Designing a nanobody against an archaeal thymidylate kinase

The surface this nanobody covers is a patch of helices and loops, with a mix of nonpolar, polar and charged side chains, on a probable thymidylate kinase from Archaea. Every structure and binding effect here comes from computation, and none from experiment.

Target sequence: MLLVIEGPDKAGKSTQARMLNDTLTRMGYRCAMMSFPDYSTPIGKEIEAFLRGERDYPLQVKHMLLSANRWEKKDEVERLLASNDVVILNRYYQSNIVYGIANGLDMQWLEMLDRCLPKEDLVIVLHVTAEIALERARLNAMHRDMFESVELLKRVSLLYLELAGRYGWVVVDGGRGVEEVHRDVLSITLKHIQDKA

Starting nanobody: QVQLVESGGGLVQAGGSLRLSCAASGFEDFFYFTHWYRQAPGKEREWVAAISSENGSTHYADSVKGRFTISRDNAKNTVYLQMNSLKPEDTAVYYCNVRVILALLFAYNYWGQGTQVTVSS

Backbone model:
Amino acid sequence: MLLVIEGPDKAGKSTQARMLNDTLTRMGYRCAMMSFPDYSTPIGKEIEAFLRGERDYPLQVKHMLLSANRWEKKDEVERLLASNDVVILNRYYQSNIVYGIANGLDMQWLEMLDRCLPKEDLVIVLHVTAEIALERARLNAMHRDMFESVELLKRVSLLYLELAGRYGWVVVDGGRGVEEVHRDVLSITLKHIQDKA
Amino acid sequence: QVQLVESGGGLVQAGGSLRLSCAASGFEDFFYFTHWYRQAPGKEREWVAAISSENGSTHYADSVKGRFTISRDNAKNTVYLQMNSLKPEDTAVYYCNVRVILALLFAYNYWGQGTQVTVSS
């Protein structure tokens, strides 16, 4: 089963993915985890280079590199699926669609970049408001340059909800305590495992 | 509150060493890069080195490779630039920069005020 955990920055994706992996493993499931982007690959190093500001690429090239980074790991995802009961992805192509639309790119073009990658069985979106994300990051948003960041975070958060409705992604309130969120993520995952049995 | 404070600049003879510090607070839970830049009088600002918050990877301009080392002490939220085998050409104001990555692709830059390094021949 291929499970994707999605959401805006500071939604708790990494924490929840790790907690889910640990709990399912203790229950006797074979589990594996991966994260995207993977900065350790040749394409991942090029992504890190443009994020670092060493490179300046058109927006479309940035999204193509992010997609290529997922494509170069296709065989590893398939190998993990063949040897595990659950494979958990911390972000997948859904991130590219959400953030691409937030940056003004065409939805159909974004969808085509990742077509024919391993199809996920479940997408869980951890929803947080921009205000919660900023508080968790302990940032003081008094600086003018942070205003643009807040507006982008708001747009991304709303797009995750809108696209969840469009694509059938399951939304979980990520603004709650870590254990409450984990219980819901686990319950949804176990139900999906049982329905496939 | 976000704060960047550089220190460790000064006057040194060619061949000598200095260690610059950049104390940065407020970024602990973000993906970011800490950069050092420098600007000599009458020249454009030049990139020197970078370190990633995620994996600790380091990057250097060709002009400083083998002489400068960037490092991070996570407990102190401080990035260091160890500058060895200093040359008069290294004379500049050195700036700390934190480049925060938000929303996968958005980069937000925060700059320090700079610290003077003078290398006498």

Residues are numbered sequentially along each chain, without an antibody numbering scheme. Each trial makes its substitutions in the incumbent, the best nanobody so far, and is compared with it.

1. Does lysine in place of Leu105 impair binding to the target? Prediction: Yes, binding is severely impaired. In CDR3, the leucine nestles among the target's Phe50, Lys62, His63 and Leu66. Lysine leaves them for the target's Asn103, and small gains elsewhere do not compensate. A charged side chain probably fits poorly in this partly nonpolar pocket, especially beside another lysine.

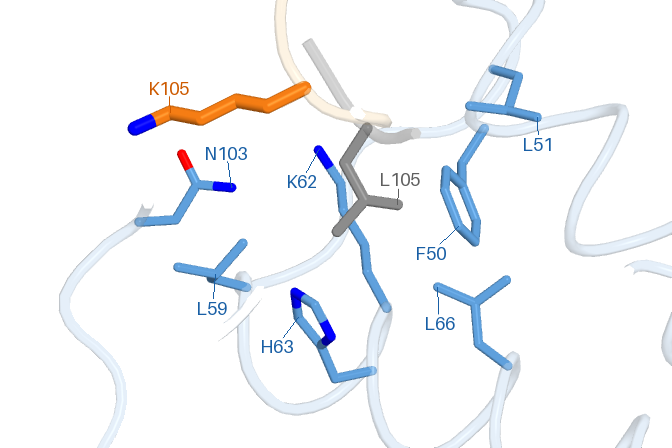
Lysine (orange) in place of Leu105 (gray), with target residues in blue, including Phe50, Lys62, His63, Leu66 and Asn103. Dashes in these pictures mark polar contacts in a single prediction; the text counts only contacts that most of the models share.

2. If leucine in place of Phe31 and isoleucine in place of Leu102 were introduced together, would binding suffer? Prediction: No, binding would actually improve. In CDR1, Leu31 keeps the target's Tyr39 but lets go of its Leu51. In CDR3, Leu102 only grazes the target's Asp9 and Ser149, whereas isoleucine rests against Met146, Ser149 and Leu153. The binder's Asp29 also trades a backbone hydrogen bond to target Lys10 for a salt bridge. Closer nonpolar packing may help, but neither substitution can be credited alone. Both enter the incumbent.

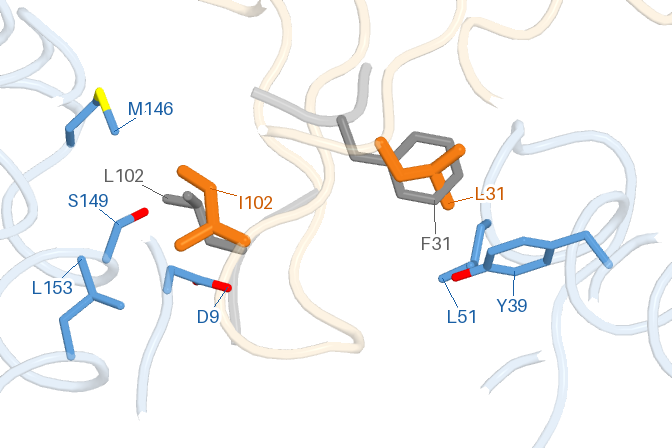
Leucine in place of Phe31 and isoleucine in place of Leu102, with target Tyr39, Leu51, Met146, Ser149 and Leu153.

3. Can I order leucine in place of Ile101 without worrying about losing binding? Prediction: No, binding likely drops sharply. Both side chains touch the target's Leu51 from CDR3, but with leucine, the binder's nearby Leu104 loses the target's Pro37 and Leu66. Isoleucine branches closer to the backbone, and that shape may help position the rest of the loop.

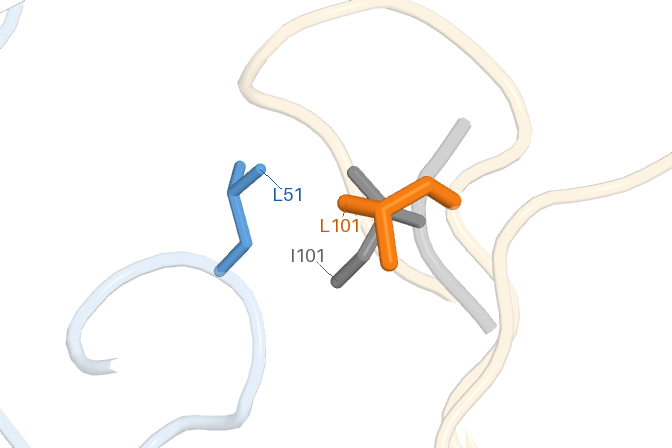
Leucine in place of Ile101, beside target Leu51.

4. Does tyrosine in place of Ser52 impair binding? Prediction: Yes, binding is greatly impaired. This CDR2 serine donates a hydrogen bond to the target's Glu48. Tyrosine lies against Glu48 and target Tyr39 without making that bond, and the binder's Glu54 loses touch with Tyr39. The ring probably crowds a spot suited to a small hydroxyl side chain.

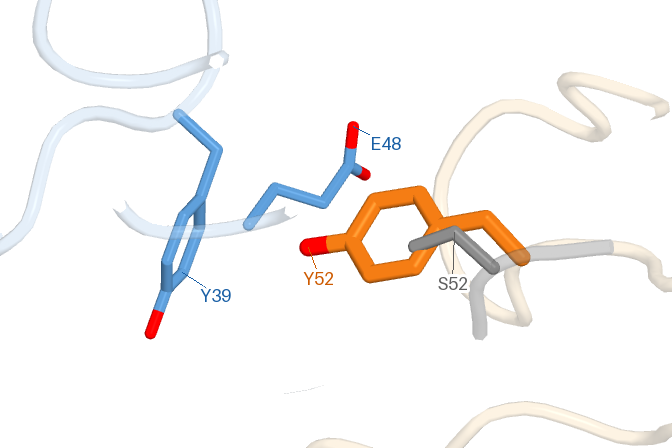
Tyrosine in place of Ser52, with target Tyr39 and Glu48.

5. If isoleucine in place of Tyr108 were introduced, would binding suffer? Prediction: No, it would improve. Both residues lean on the target's Asp145 and Met146. What changes is next door in CDR3, where the backbone of the binder's Asn109 gains a hydrogen bond to the target's His143. A smaller nonpolar side chain may let this stretch settle closer. Ile108 joins the incumbent.

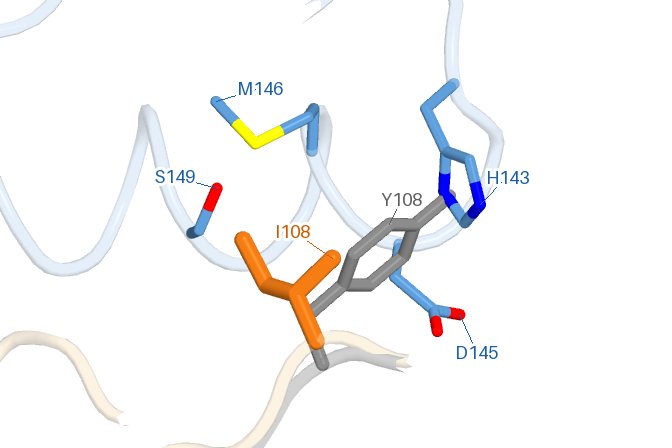
Isoleucine in place of Tyr108, with target His143, Asp145 and Met146.

6. Can I order tryptophan in place of Ile101 together with leucine in place of Tyr110 without risking binding? Prediction: No, binding likely falls steeply. Tryptophan keeps the contact with target Leu51 and adds a hydrogen bond to its backbone, while Leu110 gives up the tyrosine's contact with target His143. The binder's Asn109 loses its bond to His143, and its Leu104 again loses target Leu66. CDR3 seems disturbed in two places, though the share of each substitution is unknown.

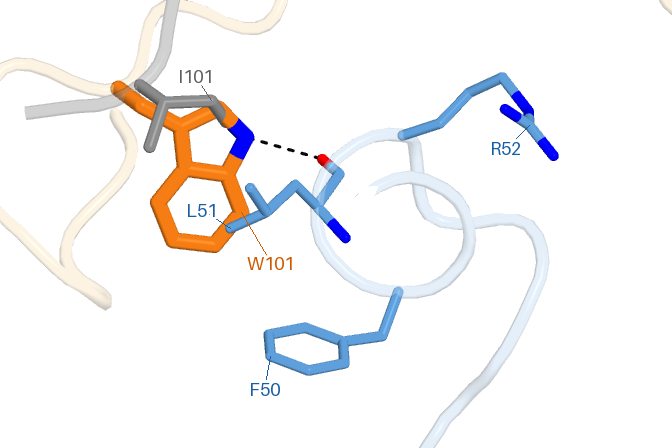
Tryptophan in place of Ile101, with target Phe50, Leu51 and Arg52.

7. Does aspartate in place of Phe30 impair binding? Prediction: Yes, binding is impaired. The CDR1 ring lies against the target's Lys10, Ala137 and Leu139. Aspartate forms a salt bridge with Lys10 but abandons the nonpolar residues, and the binder's Asp29 loses its own bridge to that lysine. The likely cost is that packing is given up merely to move a salt bridge.

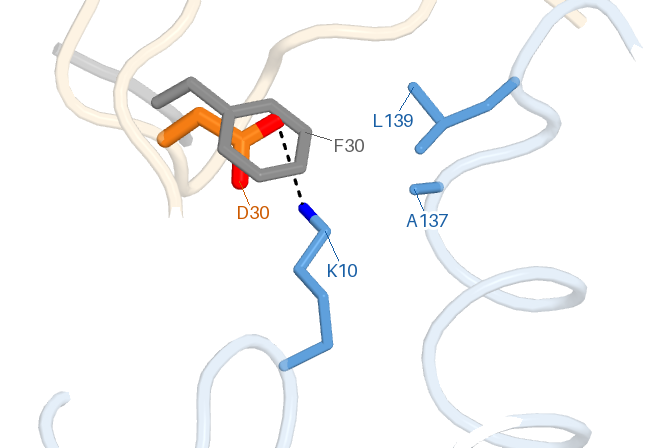
Aspartate in place of Phe30, with target Lys10, Ala137 and Leu139.

8. If histidine in place of Leu31 were introduced, would binding suffer? Prediction: No, it would hold about steady. Leucine simply touches the target's Tyr39, while histidine contacts and hydrogen-bonds to both Tyr39 and target Glu48. The new bonds may only repay the cost of taking polar groups out of water. The incumbent keeps Leu31.

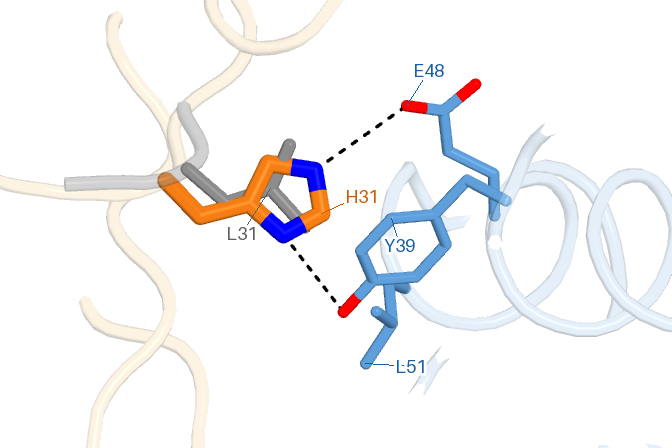
Histidine in place of Leu31, with target Tyr39, Glu48 and Leu51.

9. Can I order asparagine in place of Arg99 along with valine in place of Ala103 and count on keeping binding? Prediction: No, binding likely drops sharply. In the incumbent's CDR3, Arg99 hydrogen-bonds to the backbone of target Leu51 and lies along target Arg52. Ala103 fits against the target's Tyr99 and Leu152, its backbone bonded to target Asp9. The variant cannot be placed reliably on the target, so its contacts are unknown. Asparagine may be too short or valine too bulky.

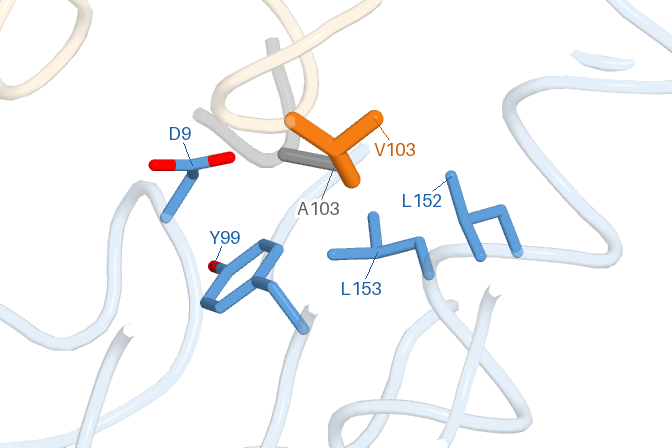
Valine in place of Ala103, with target Asp9, Tyr99, Leu152 and Leu153.

10. Does isoleucine in place of Phe33, combined with histidine in place of Ile101, impair binding? Prediction: Yes, binding is severely impaired. From CDR1, Phe33 covers the target's Glu48, Leu51 and Arg52, and the binder's Ile101 meets the same leucine. No trustworthy arrangement of the complex emerges for the variant. Changing both residues may strip nonpolar cover from Leu51, but their effects cannot be separated.

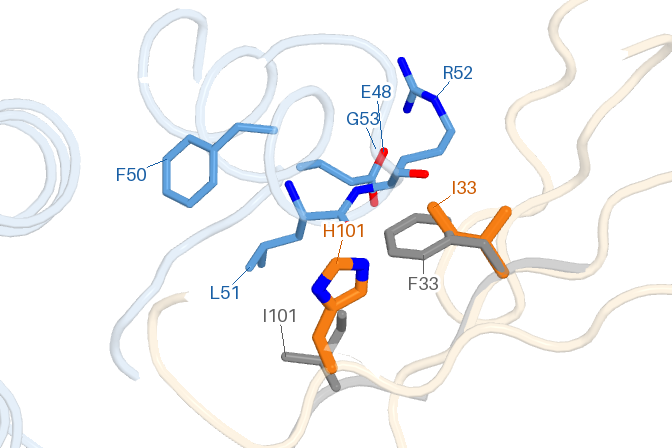
Isoleucine in place of Phe33 and histidine in place of Ile101, laid onto the earlier design's pose, with target Glu48, Leu51 and Arg52.

11. If aspartate in place of Phe33 and phenylalanine in place of Leu105 were introduced, would binding suffer? Prediction: Yes, it would suffer greatly. Again the variant's position is too uncertain to read new contacts. Aspartate would replace a broad ring with a negative charge near the target's Glu48, and phenylalanine may not fit the leucine's pocket by target Phe50 and Leu66. Either or both could be responsible.

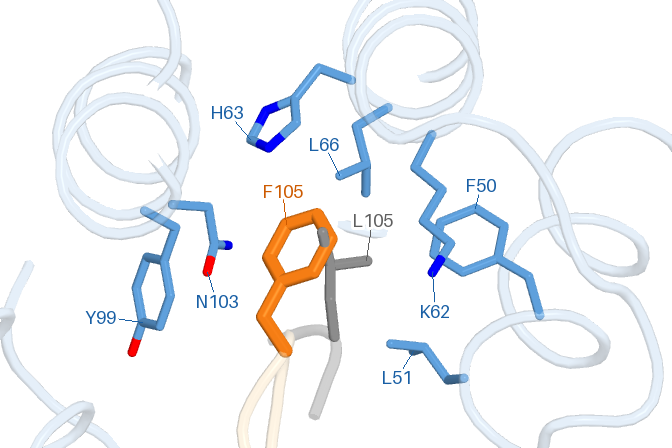
Phenylalanine in place of Leu105, with target Phe50, Lys62, His63 and Leu66.

12. Can I order leucine in place of Ile108 without worrying about losing binding? Prediction: Yes, binding should hold roughly steady. Leucine stays against the target's Asp145 and exchanges its Met146 for its His143. This site appears to accept either branching pattern in a medium-sized nonpolar side chain. With no clear gain, the incumbent keeps Ile108.

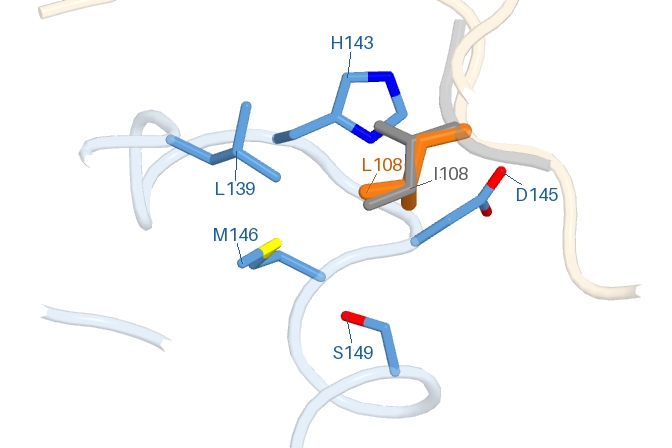
Leucine in place of Ile108, with target His143, Asp145 and Met146.

13. Does arginine in place of Ile108, paired with aspartate in place of Asn109, impair binding? Prediction: Yes, binding is impaired. Arginine forms a salt bridge with the target's Asp145 and bonds to its backbone, but leaves target Met146. Asp109 lacks the backbone bond to target His143, and the binder's Tyr110 slips off that histidine too. The new charge pairing apparently does not cover these losses, whichever substitution causes them.

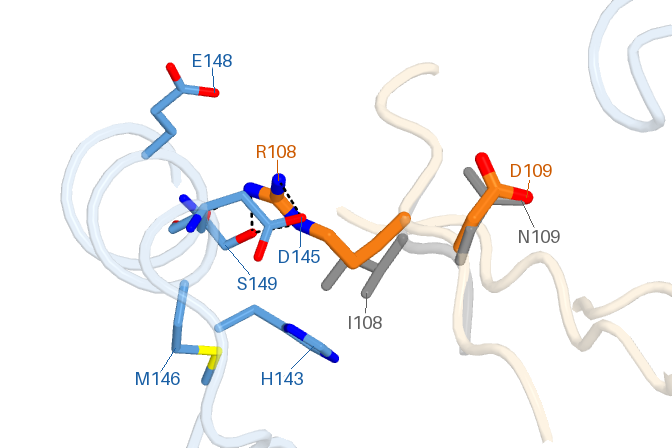
Arginine in place of Ile108 and aspartate in place of Asn109, with target His143, Asp145 and Met146.

14. If threonine in place of Asn55 were introduced, would binding suffer? Prediction: No, binding would improve. In the incumbent's CDR2, asparagine only brushes the target's Glu48. Threonine hydrogen-bonds to it and sits against both it and target Tyr39. Having a hydroxyl and a methyl group probably suits a site where an acid neighbours an aromatic ring. Thr55 is carried forward.

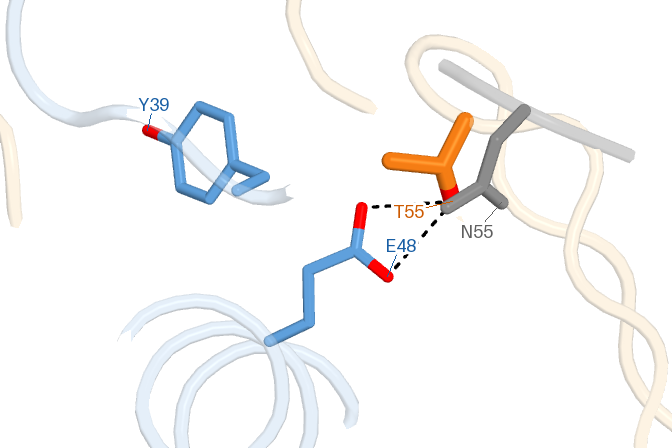
Threonine in place of Asn55, with target Tyr39 and Glu48.

15. Can I order tryptophan in place of Leu105 without risking binding? Prediction: No, binding likely falls steeply. Tryptophan keeps the target's Lys62, His63 and Leu66, but loses its Phe50 and reaches its Leu59 instead. The binder's Ile102 also shifts from target Ser149 to Leu153. Taken with the lysine and phenylalanine variants, this suggests a pocket that needs leucine's size and shape as well as its nonpolar character.

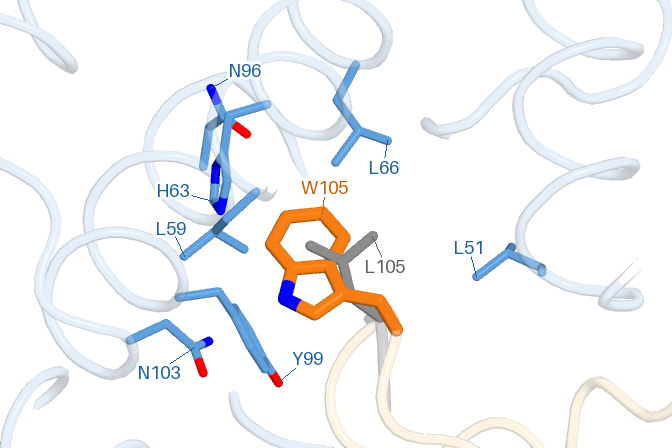
Tryptophan in place of Leu105, with target Leu59, His63 and Leu66.

The best design overall is the incumbent from trial 14, which differs from the start by Leu31, Thr55, Ile102 and Ile108. It is predicted to bind far better than the starting nanobody, and its interface is modelled with confidence.

Final nanobody: QVQLVESGGGLVQAGGSLRLSCAASGFEDFLYFTHWYRQAPGKEREWVAAISSETGSTHYADSVKGRFTISRDNAKNTVYLQMNSLKPEDTAVYYCNVRVIIALLFAINYWGQGTQVTVSS

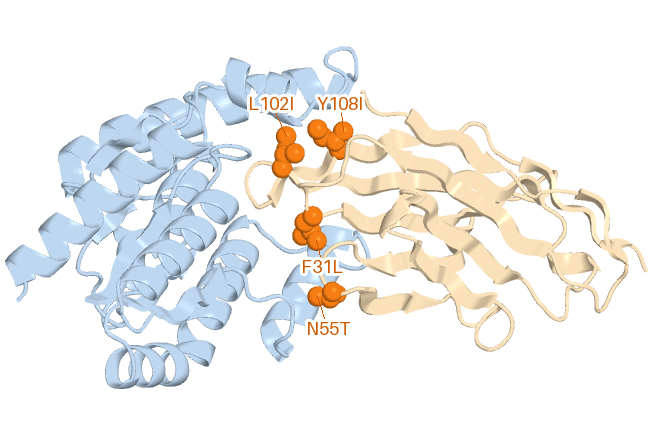
The final complex, with the target pale blue, the binder pale orange and the side chains that differ from the start as orange spheres.

What does this target want from a binder? The predictions favor a closely fitted, nonpolar CDR3. That means leucine at binder position 105 for the pocket at target Phe50 and Leu66, and isoleucine at 101 against target Leu51, with the binder's Leu104 seated beside target Pro37 and Leu66. Binder position 108 suits isoleucine or leucine, with the binder's Asn109 and Tyr110 left to hold target His143.

In CDR1, the predictions favor Phe30 over the target's Ala137 and Leu139. The binder's Leu31 and Ile102 are favored as a pair, and histidine serves about as well at 31. In CDR2, the small hydroxyl side chains of Ser52 and Thr55 suit the target's Glu48. The binder's Phe33, Arg99 and Ala103 are best kept, although they are tested only in paired substitutions.

The predictions argue against large rings at binder positions 52 and 105, against even a close isomer at 101, and against charges at 30 and 105. A new salt bridge or hydrogen bond is not expected to help when it comes at the expense of existing packing.